# Side chains at the interface of a minibinder and an Actinoplanes RCK protein

A lone tryptophan, in a helix near the start of the target's chain, lines the binding site alongside a phenylalanine and a long loop. The target is an RCK C-terminal domain-containing protein from Actinoplanes, possibly one domain of it, and the binder is an 88-residue minibinder. Nothing here is measured: every structure and outcome is a computed prediction.

Target sequence: MTWLEFALLHADEPCTVRVQTPGSGTVPVGPCVIAHRETGTTVLCPPDTEAPPGTRIILPAGETVEVVGAHHLDPAGTRLPEHRQFDVVR

Starting binder: MEKKIIKGISYVDGKKTYIIFELDGNELSFYHRDSKGNERLLGSFVLPSEENATKLFYETIKWIIENQPVEFDLKKEDKEVLEKLKKQ

Co-folded model of the target and the binder:
């Protein structure tokens, strides 16, 4: 299954975020899932999302966060979808 | 609530490697650990409930058991859950 199918059918509270582009604008990216963990906040995104460390992301409530870690997740050998995880700070 | 961890084992060039599944409330994650102890996150998922996450956790492991050359270190309780999934 694709990330789109998983996020819309199975994930907790899928949402759209805005990701800062190099040209000083933002683009909408979704569906995304925000996970609030004891170790910090992460944003789970479609596999083609570009947000290297230093990129700013605007969350649905309007809060701006900064990417400090970016991970491409490929669960090959399962039926779960490829996606990306961004570790963020306020 | 305590994390549930199930490890899948495979061998690469005679060296043991792992695919490790962690279930923590409504969150499912898994990662690879190579023979030198290096870890790489392979998946991170958040489900609406602990029940949904638990179901996905076991269904994914069941599929891997049936379709991949990975052997899981399963406790009796985990084997019983997996057996029920085959019957439904």
């Amino acid at each position: 299954m694709t990330w789109l199918e998983f996020a819309l059918l199975h994930a907790d509270e899928p949402c759209t975020v805005r990701v800062q582009t190099p040209g000083s604008g933002t683009v909408p990216v979704g569906p995304c899932v925000i996970a609030h963990r004891e170790t910090g906040t992460t944003v789970l995104c479609p596999p083609d999302t570009e947000a290297p460390p230093g990129t700013r992301i605007i969350l649905p409530a309007g809060e701006t966060v900064e990417v400090v870690g970016a991970h491409h997740l490929d669960p090959a050998g399962t039926r779960l979808p490829e996606h990306r995880q961004f570790d963020v700070v306020r | 609530m305590e994390k549930k961890i199930i490890k899948g084992i495979s061998y690469v060039d005679g060296k043991k490697t792992y695919i490790i599944f962690e279930l923590d409330g409504n969150e499912l994650s898994f990662y690879h650990r190579d023979s030198k102890g290096n870890e790489r996150l392979l998946g991170s998922f958040v489900l609406p409930s602990e029940e949904n996450a638990t179901k996905l956790f076991y269904e994914t492991i069941k599929w891997i058991i049936e379709n991949q050359p990975v052997e899981f270190d399963l406790k009796k309780e985990d084997k019983e859950v997996l057996e029920k999934l085959k019957k439904q």

The binder's fourth strand makes backbone hydrogen bonds to target D74, H83 and D12, and sets F45 against the tryptophan, W3. The binder's first helix lies along the target loop from G77 to L80. Each round tests one swap on the incumbent, the best design so far.

## The first helix and its flanking loops

Round 1 concerns L56→I, and predicted binding holds about level. In the binder's helix, leucine rests against target F6 and L80, whereas isoleucine meets target H10. Binder W63 also loses touch with target G77. The new contact may offset those given up. The incumbent keeps L56.

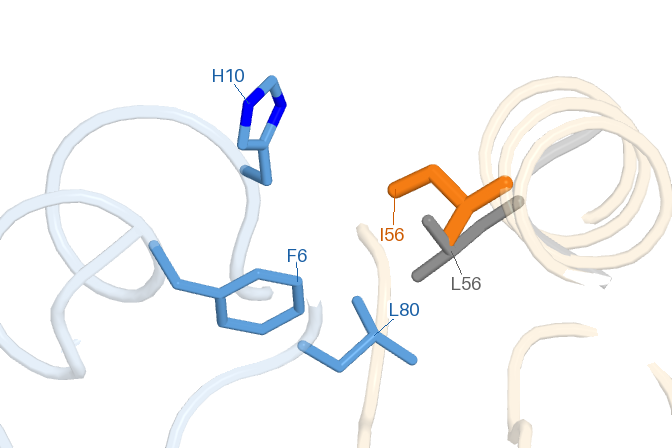
L56→I, with the old side chain in gray, the new one in orange, and target F6, H10 and L80 in blue. Only one of the repeated predictions is pictured each time, with dashes for its possible hydrogen bonds; only those that persist from model to model count as bonds in the text.

In round 2, Q68→H seems to diminish predicted affinity. This loop glutamine lies against target G77. Histidine keeps that contact and hydrogen-bonds to the G77 backbone, but the backbone bond between binder L42 and target D74 disappears, perhaps the greater cost. Q68 stays.

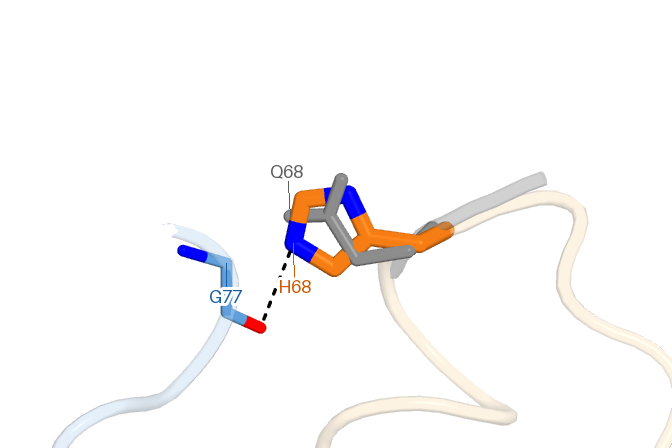
Q68→H beside target G77.

Round 3's L47→H variant, modelled with the target, is seemingly a far weaker binder. Leucine, in the loop after the fourth strand, leans on target H10. The variant has no reliable placement, so a need for nonpolar packing here is only an inference. L47 stays.

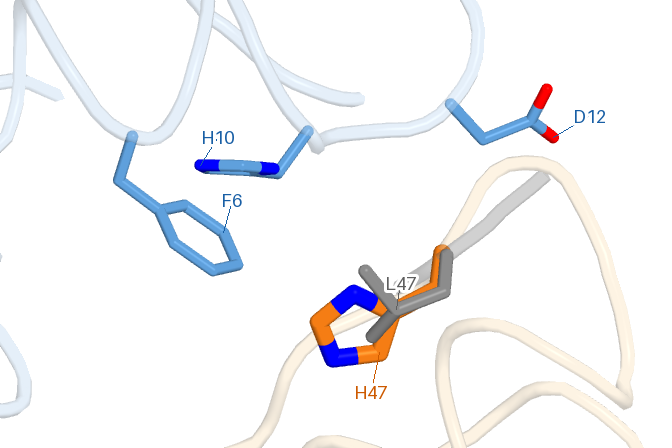
L47→H laid onto the incumbent's pose, with target F6, H10 and D12.

In round 4, L56→P appears to impair computed binding severely. Leucine touches target F6 and L80, while the proline variant yields no trustworthy complex. Proline lacks the amide hydrogen that helical bonding needs and probably distorts the binder's helix. The swap is dropped.

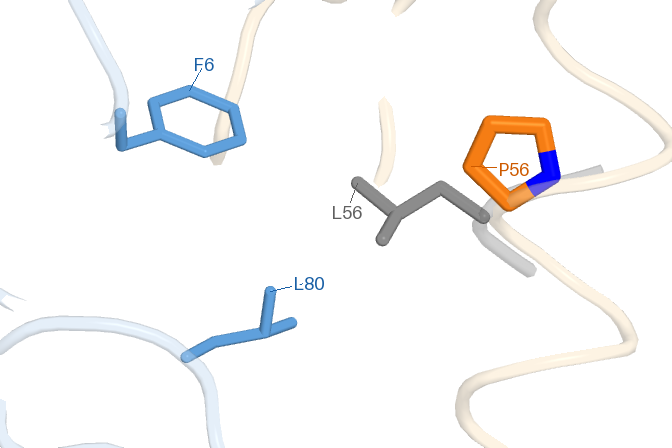
L56→P overlaid on the incumbent's pose, with target F6 and L80.

## The fourth strand and the far end of the helix

Introducing F45→L in round 5 sharply lowers predicted affinity. From the fourth strand, phenylalanine nestles among target W3, F6, L80, P81 and H83. The variant cannot be placed with confidence. Leucine is hydrophobic too, but presumably lacks the reach and flat face that suit this ring-lined pocket. F45 stays.

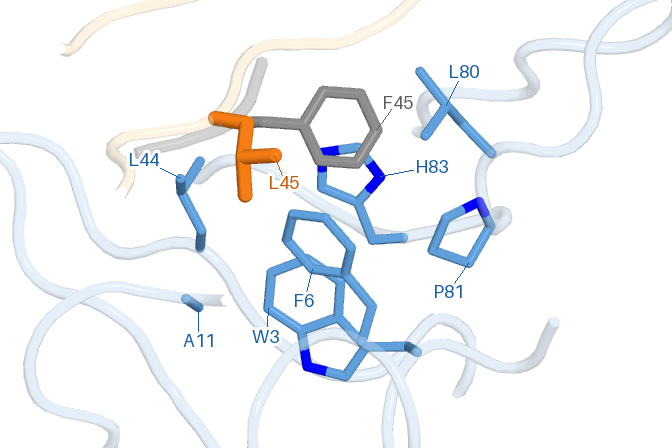
F45→L laid onto the incumbent's pose, amid target W3, F6, L80, P81 and H83.

Round 6 tests G43→T, and predicted binding worsens greatly. This strand glycine only grazes target L73 and H83, and with threonine the binding arrangement becomes uncertain. The strand may pass too close to the target to leave room for a side chain. G43 stays.

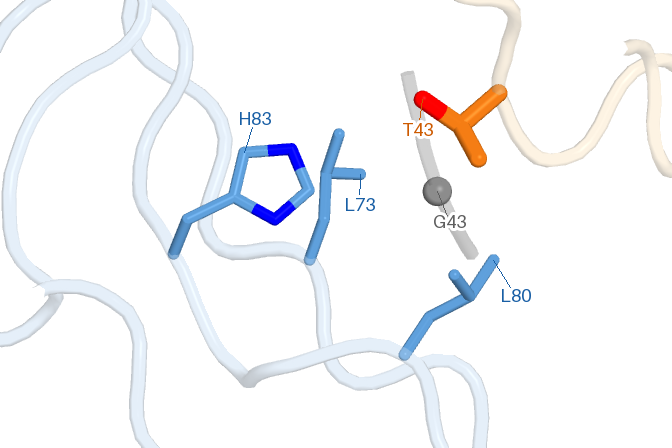
G43→T with target L73, L80 and H83.

In round 7, F45→H seems to cut modelled affinity steeply. No dependable complex replaces the one with phenylalanine in the pocket around target W3 and F6. Histidine is aromatic but smaller and more polar, so together with the leucine result this suggests that size and hydrophobicity both matter. F45 remains.

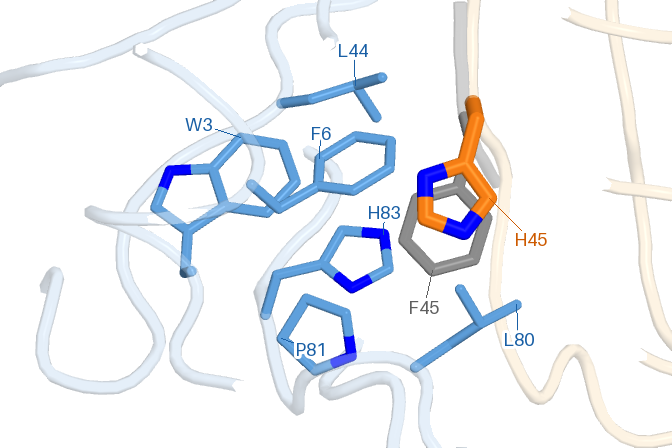
F45→H overlaid on the incumbent's pose, amid target W3, F6, L80, P81 and H83.

The I64→T variant of round 8 is modelled as a much weaker binder. Isoleucine, late in the helix, presses on target T78, and the variant's position is unresolved. Threonine keeps the branched shape but brings a hydroxyl, which may be poorly satisfied in a packed spot. I64 stays.

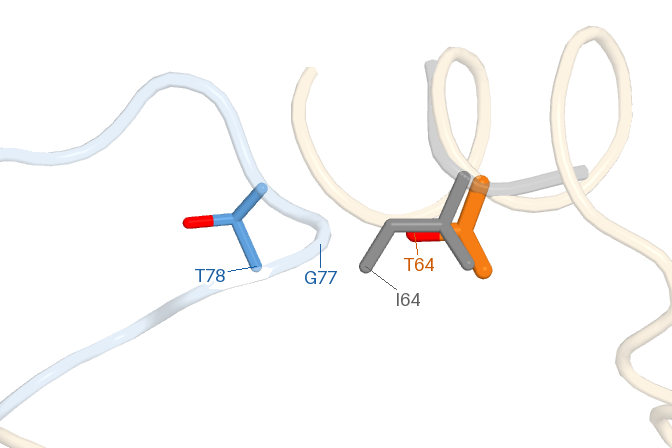
I64→T laid onto the incumbent's pose, near target G77 and T78.

## Around target R37 and H10

In round 9, S44→D appears to improve predicted binding. On the fourth strand, serine hydrogen-bonds to target R37 and Q85 and has a backbone hydrogen bond with H83. Aspartate keeps the Q85 and H83 bonds, forms a salt bridge with R37 and touches target L44, although binder W63 slips off target G77. Pairing a negative charge with the arginine is the likely benefit. The D44 variant becomes the incumbent.

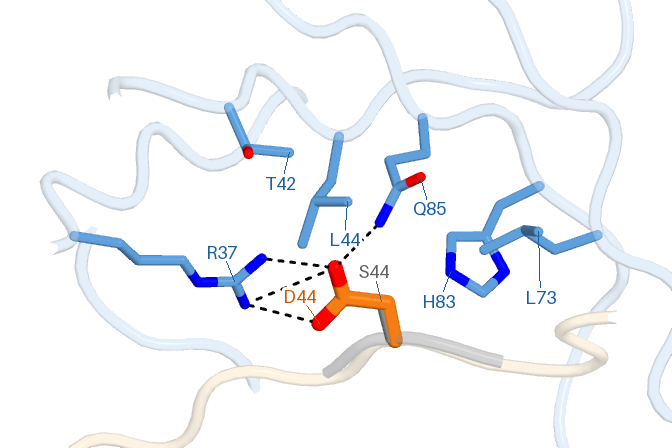
S44→D with target R37, L44, H83 and Q85.

Introducing P48→K in round 10 raises computed affinity. The loop proline sits against target A11 and D12. Lysine instead hydrogen-bonds to the backbone of target L9, lies against H10 and pairs with H10 backbone to backbone. Binder N52 also gains a hydrogen bond to that histidine. Replacing proline frees a backbone amide and may let the loop settle against the target helix. K48 is carried forward with D44.

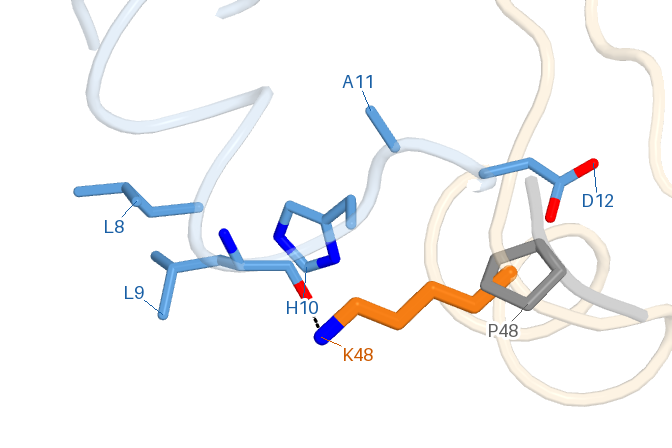
P48→K along target L8, L9, H10, A11 and D12.

## The packing faces of helix, strand and loop

Round 11 turns to L56→H, and predicted binding worsens. Leucine's contacts with target F6 and L80 give way to packing and a hydrogen bond with target H10, which binder L47 no longer touches. Isoleucine also shifts toward H10 without penalty, so the cost more plausibly lies in histidine's polarity or the disturbance of L47. The incumbent stands.

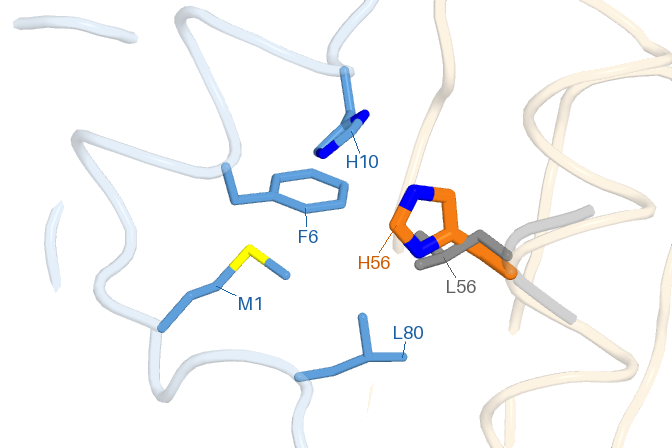
L56→H with target M1, F6, H10 and L80.

In round 12, I64→V seems to leave predicted affinity about intact. Valine meets target T78 as isoleucine does, and binder F21 now reaches T78 too. Valine and threonine are close in shape, so their different outcomes point to nonpolar character as the requirement. With no clear gain, I64 is retained.

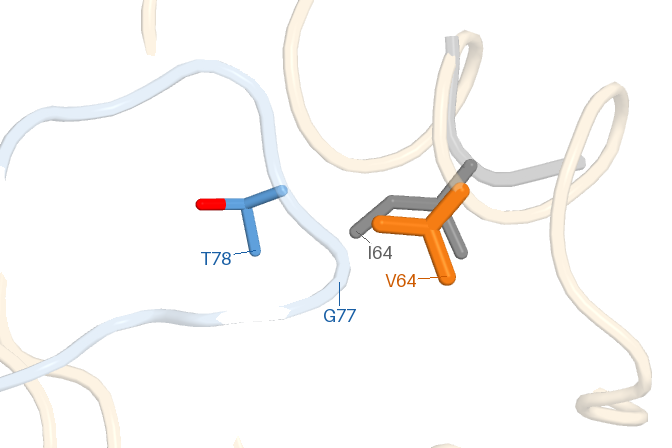
I64→V near target G77 and T78.

Round 13's G43→M variant, modelled in the complex, is seemingly a far weaker binder. Where glycine skims target L73 and H83, methionine reaches F6 and L80. Binder L42 picks up target P75, and binder F45 adds target A11 and V33. However, binder F30 leaves target T78, and binder D44 loses both its contact with target L44 and its backbone bond with H83. The added bulk probably levers the strand out of position. The swap is dropped.

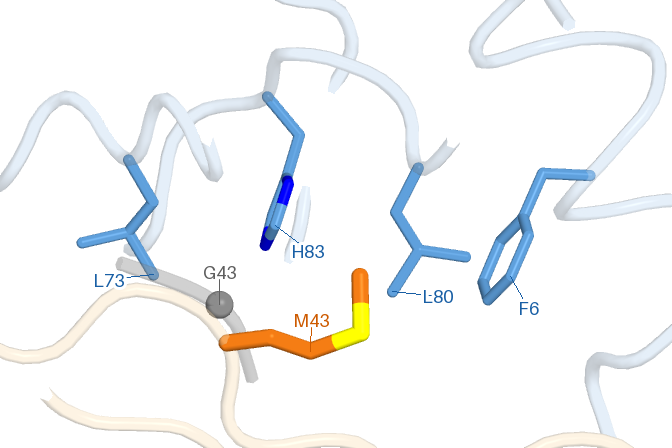
G43→M among target F6, L73, L80 and H83.

In round 14, G43→L appears to impair modelled binding badly. Glycine's light touch on target L73 and H83 is replaced by no credible arrangement. Polar threonine, flexible methionine and nonpolar leucine all fare poorly, which suggests a shortage of space. G43 remains.

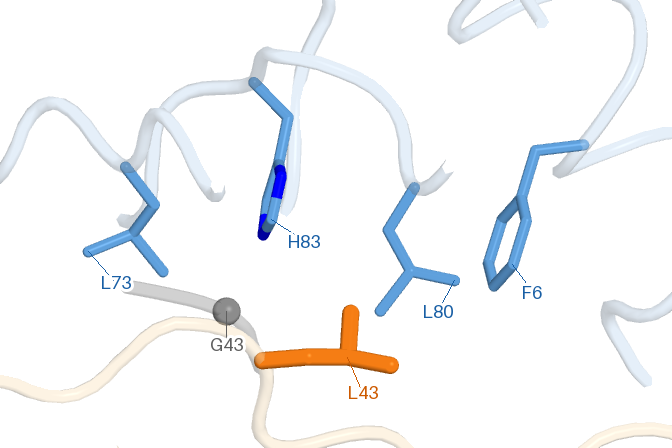
G43→L among target F6, L73, L80 and H83.

Introducing L47→S in round 15 greatly lowers expected affinity. In the incumbent, this loop leucine contacts target F6 as well as H10, while the serine variant has no well-defined fit. As with histidine, a polar side chain seems a poor substitute for leucine's hydrocarbon surface. L47 stays.

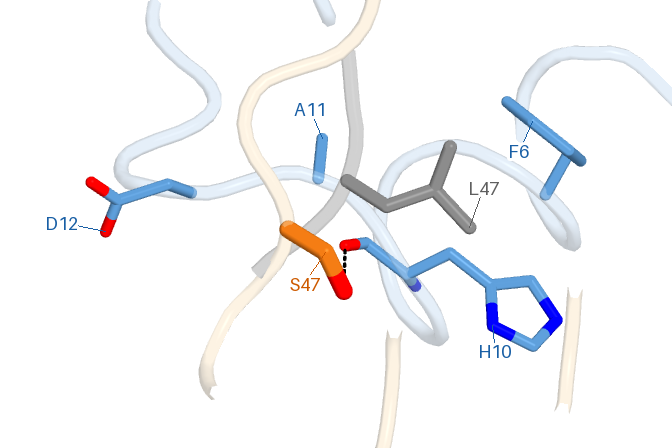
L47→S with target F6, H10, A11 and D12.

## Near target P75 and H10

Round 16 examines F30→L, and predicted binding improves. From the third strand, phenylalanine spans target P75, T78 and L80. Leucine touches only P75, but binder L42 now settles against target D74 and P75. The smaller side chain may let the neighbouring strand fit the target loop more closely. L30 joins D44 and K48 in the incumbent.

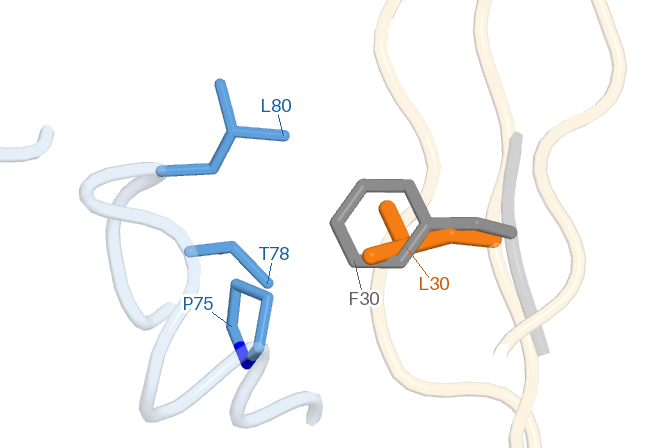
F30→L facing target P75, T78 and L80.

In round 17, L42→I seems to leave computed affinity much as it is. Isoleucine preserves the strand's backbone bond to target D74 and the contact with P75, but gives up packing against D74. Binder L30 shifts from target P75 to T78. The backbone bond may matter more than where the side chain branches. L42 is retained.

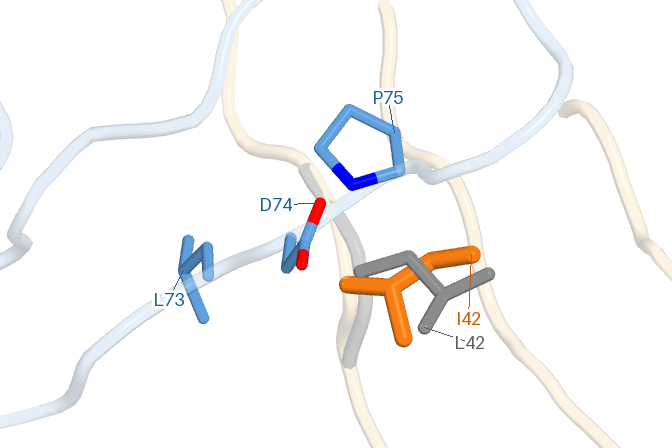
L42→I beside target L73, D74 and P75.

The K48→I variant of round 18 is modelled as about equal to the incumbent. Isoleucine loses lysine's hydrogen bond to target L9 and its packing against H10, yet keeps the backbone pairing with H10. This suggests that the advantage over proline comes mainly from the backbone, with little owed to the charge. K48 stays.

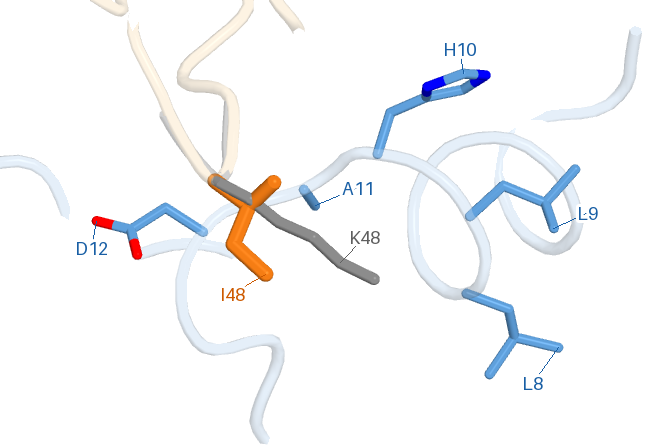
K48→I along target L8, L9, H10, A11 and D12.

## The whole interface

The best design overall is the incumbent from round 16. It carries F30→L, S44→D and P48→K, is predicted to bind far better than the start, and has a confidently modelled interface.

Final binder: MEKKIIKGISYVDGKKTYIIFELDGNELSLYHRDSKGNERLLGDFVLKSEENATKLFYETIKWIIENQPVEFDLKKEDKEVLEKLKKQ

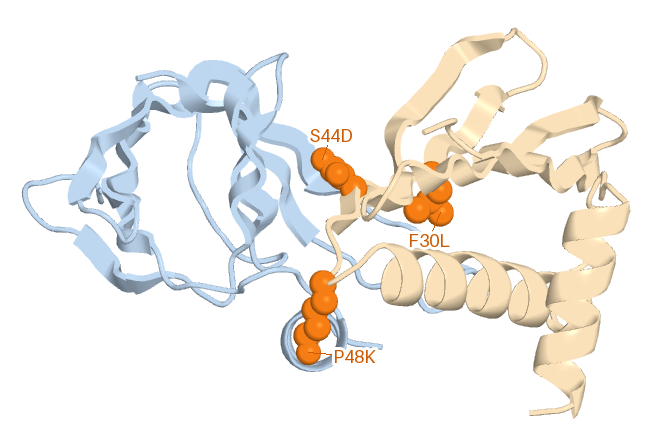
The final complex, with the target in pale blue, the binder in pale orange and the side chains that differ from the start as orange spheres.

For this target, the predictions favor a binder strand and adjoining loop held by backbone hydrogen bonds to target D74, H83, D12 and H10. Along that stretch of the binder, they favor glycine at 43, aspartate at 44 to join binder E27 in pairing with target R37, and phenylalanine at 45 to fill the pocket at target W3. Position 42 accepts leucine or isoleucine. Position 48 accepts lysine or isoleucine, both of which allow the backbone pairing that is absent with proline.

Around this stretch, the models prefer aliphatic side chains on the binder: leucine at 47 against target F6 and H10, leucine or isoleucine at 56, and isoleucine or valine at 64 against target T78. At 30, beside target P75, leucine is preferred to phenylalanine.

The predictions argue against added bulk at binder position 43, smaller replacements at 45, proline at 48 or 56, and histidine at 68. They also disfavor the polar side chains tried at 45, 47, 56 and 64. A new hydrogen bond or extra packing is best judged together with what it displaces, especially the backbone bonds that hold the strand to the target.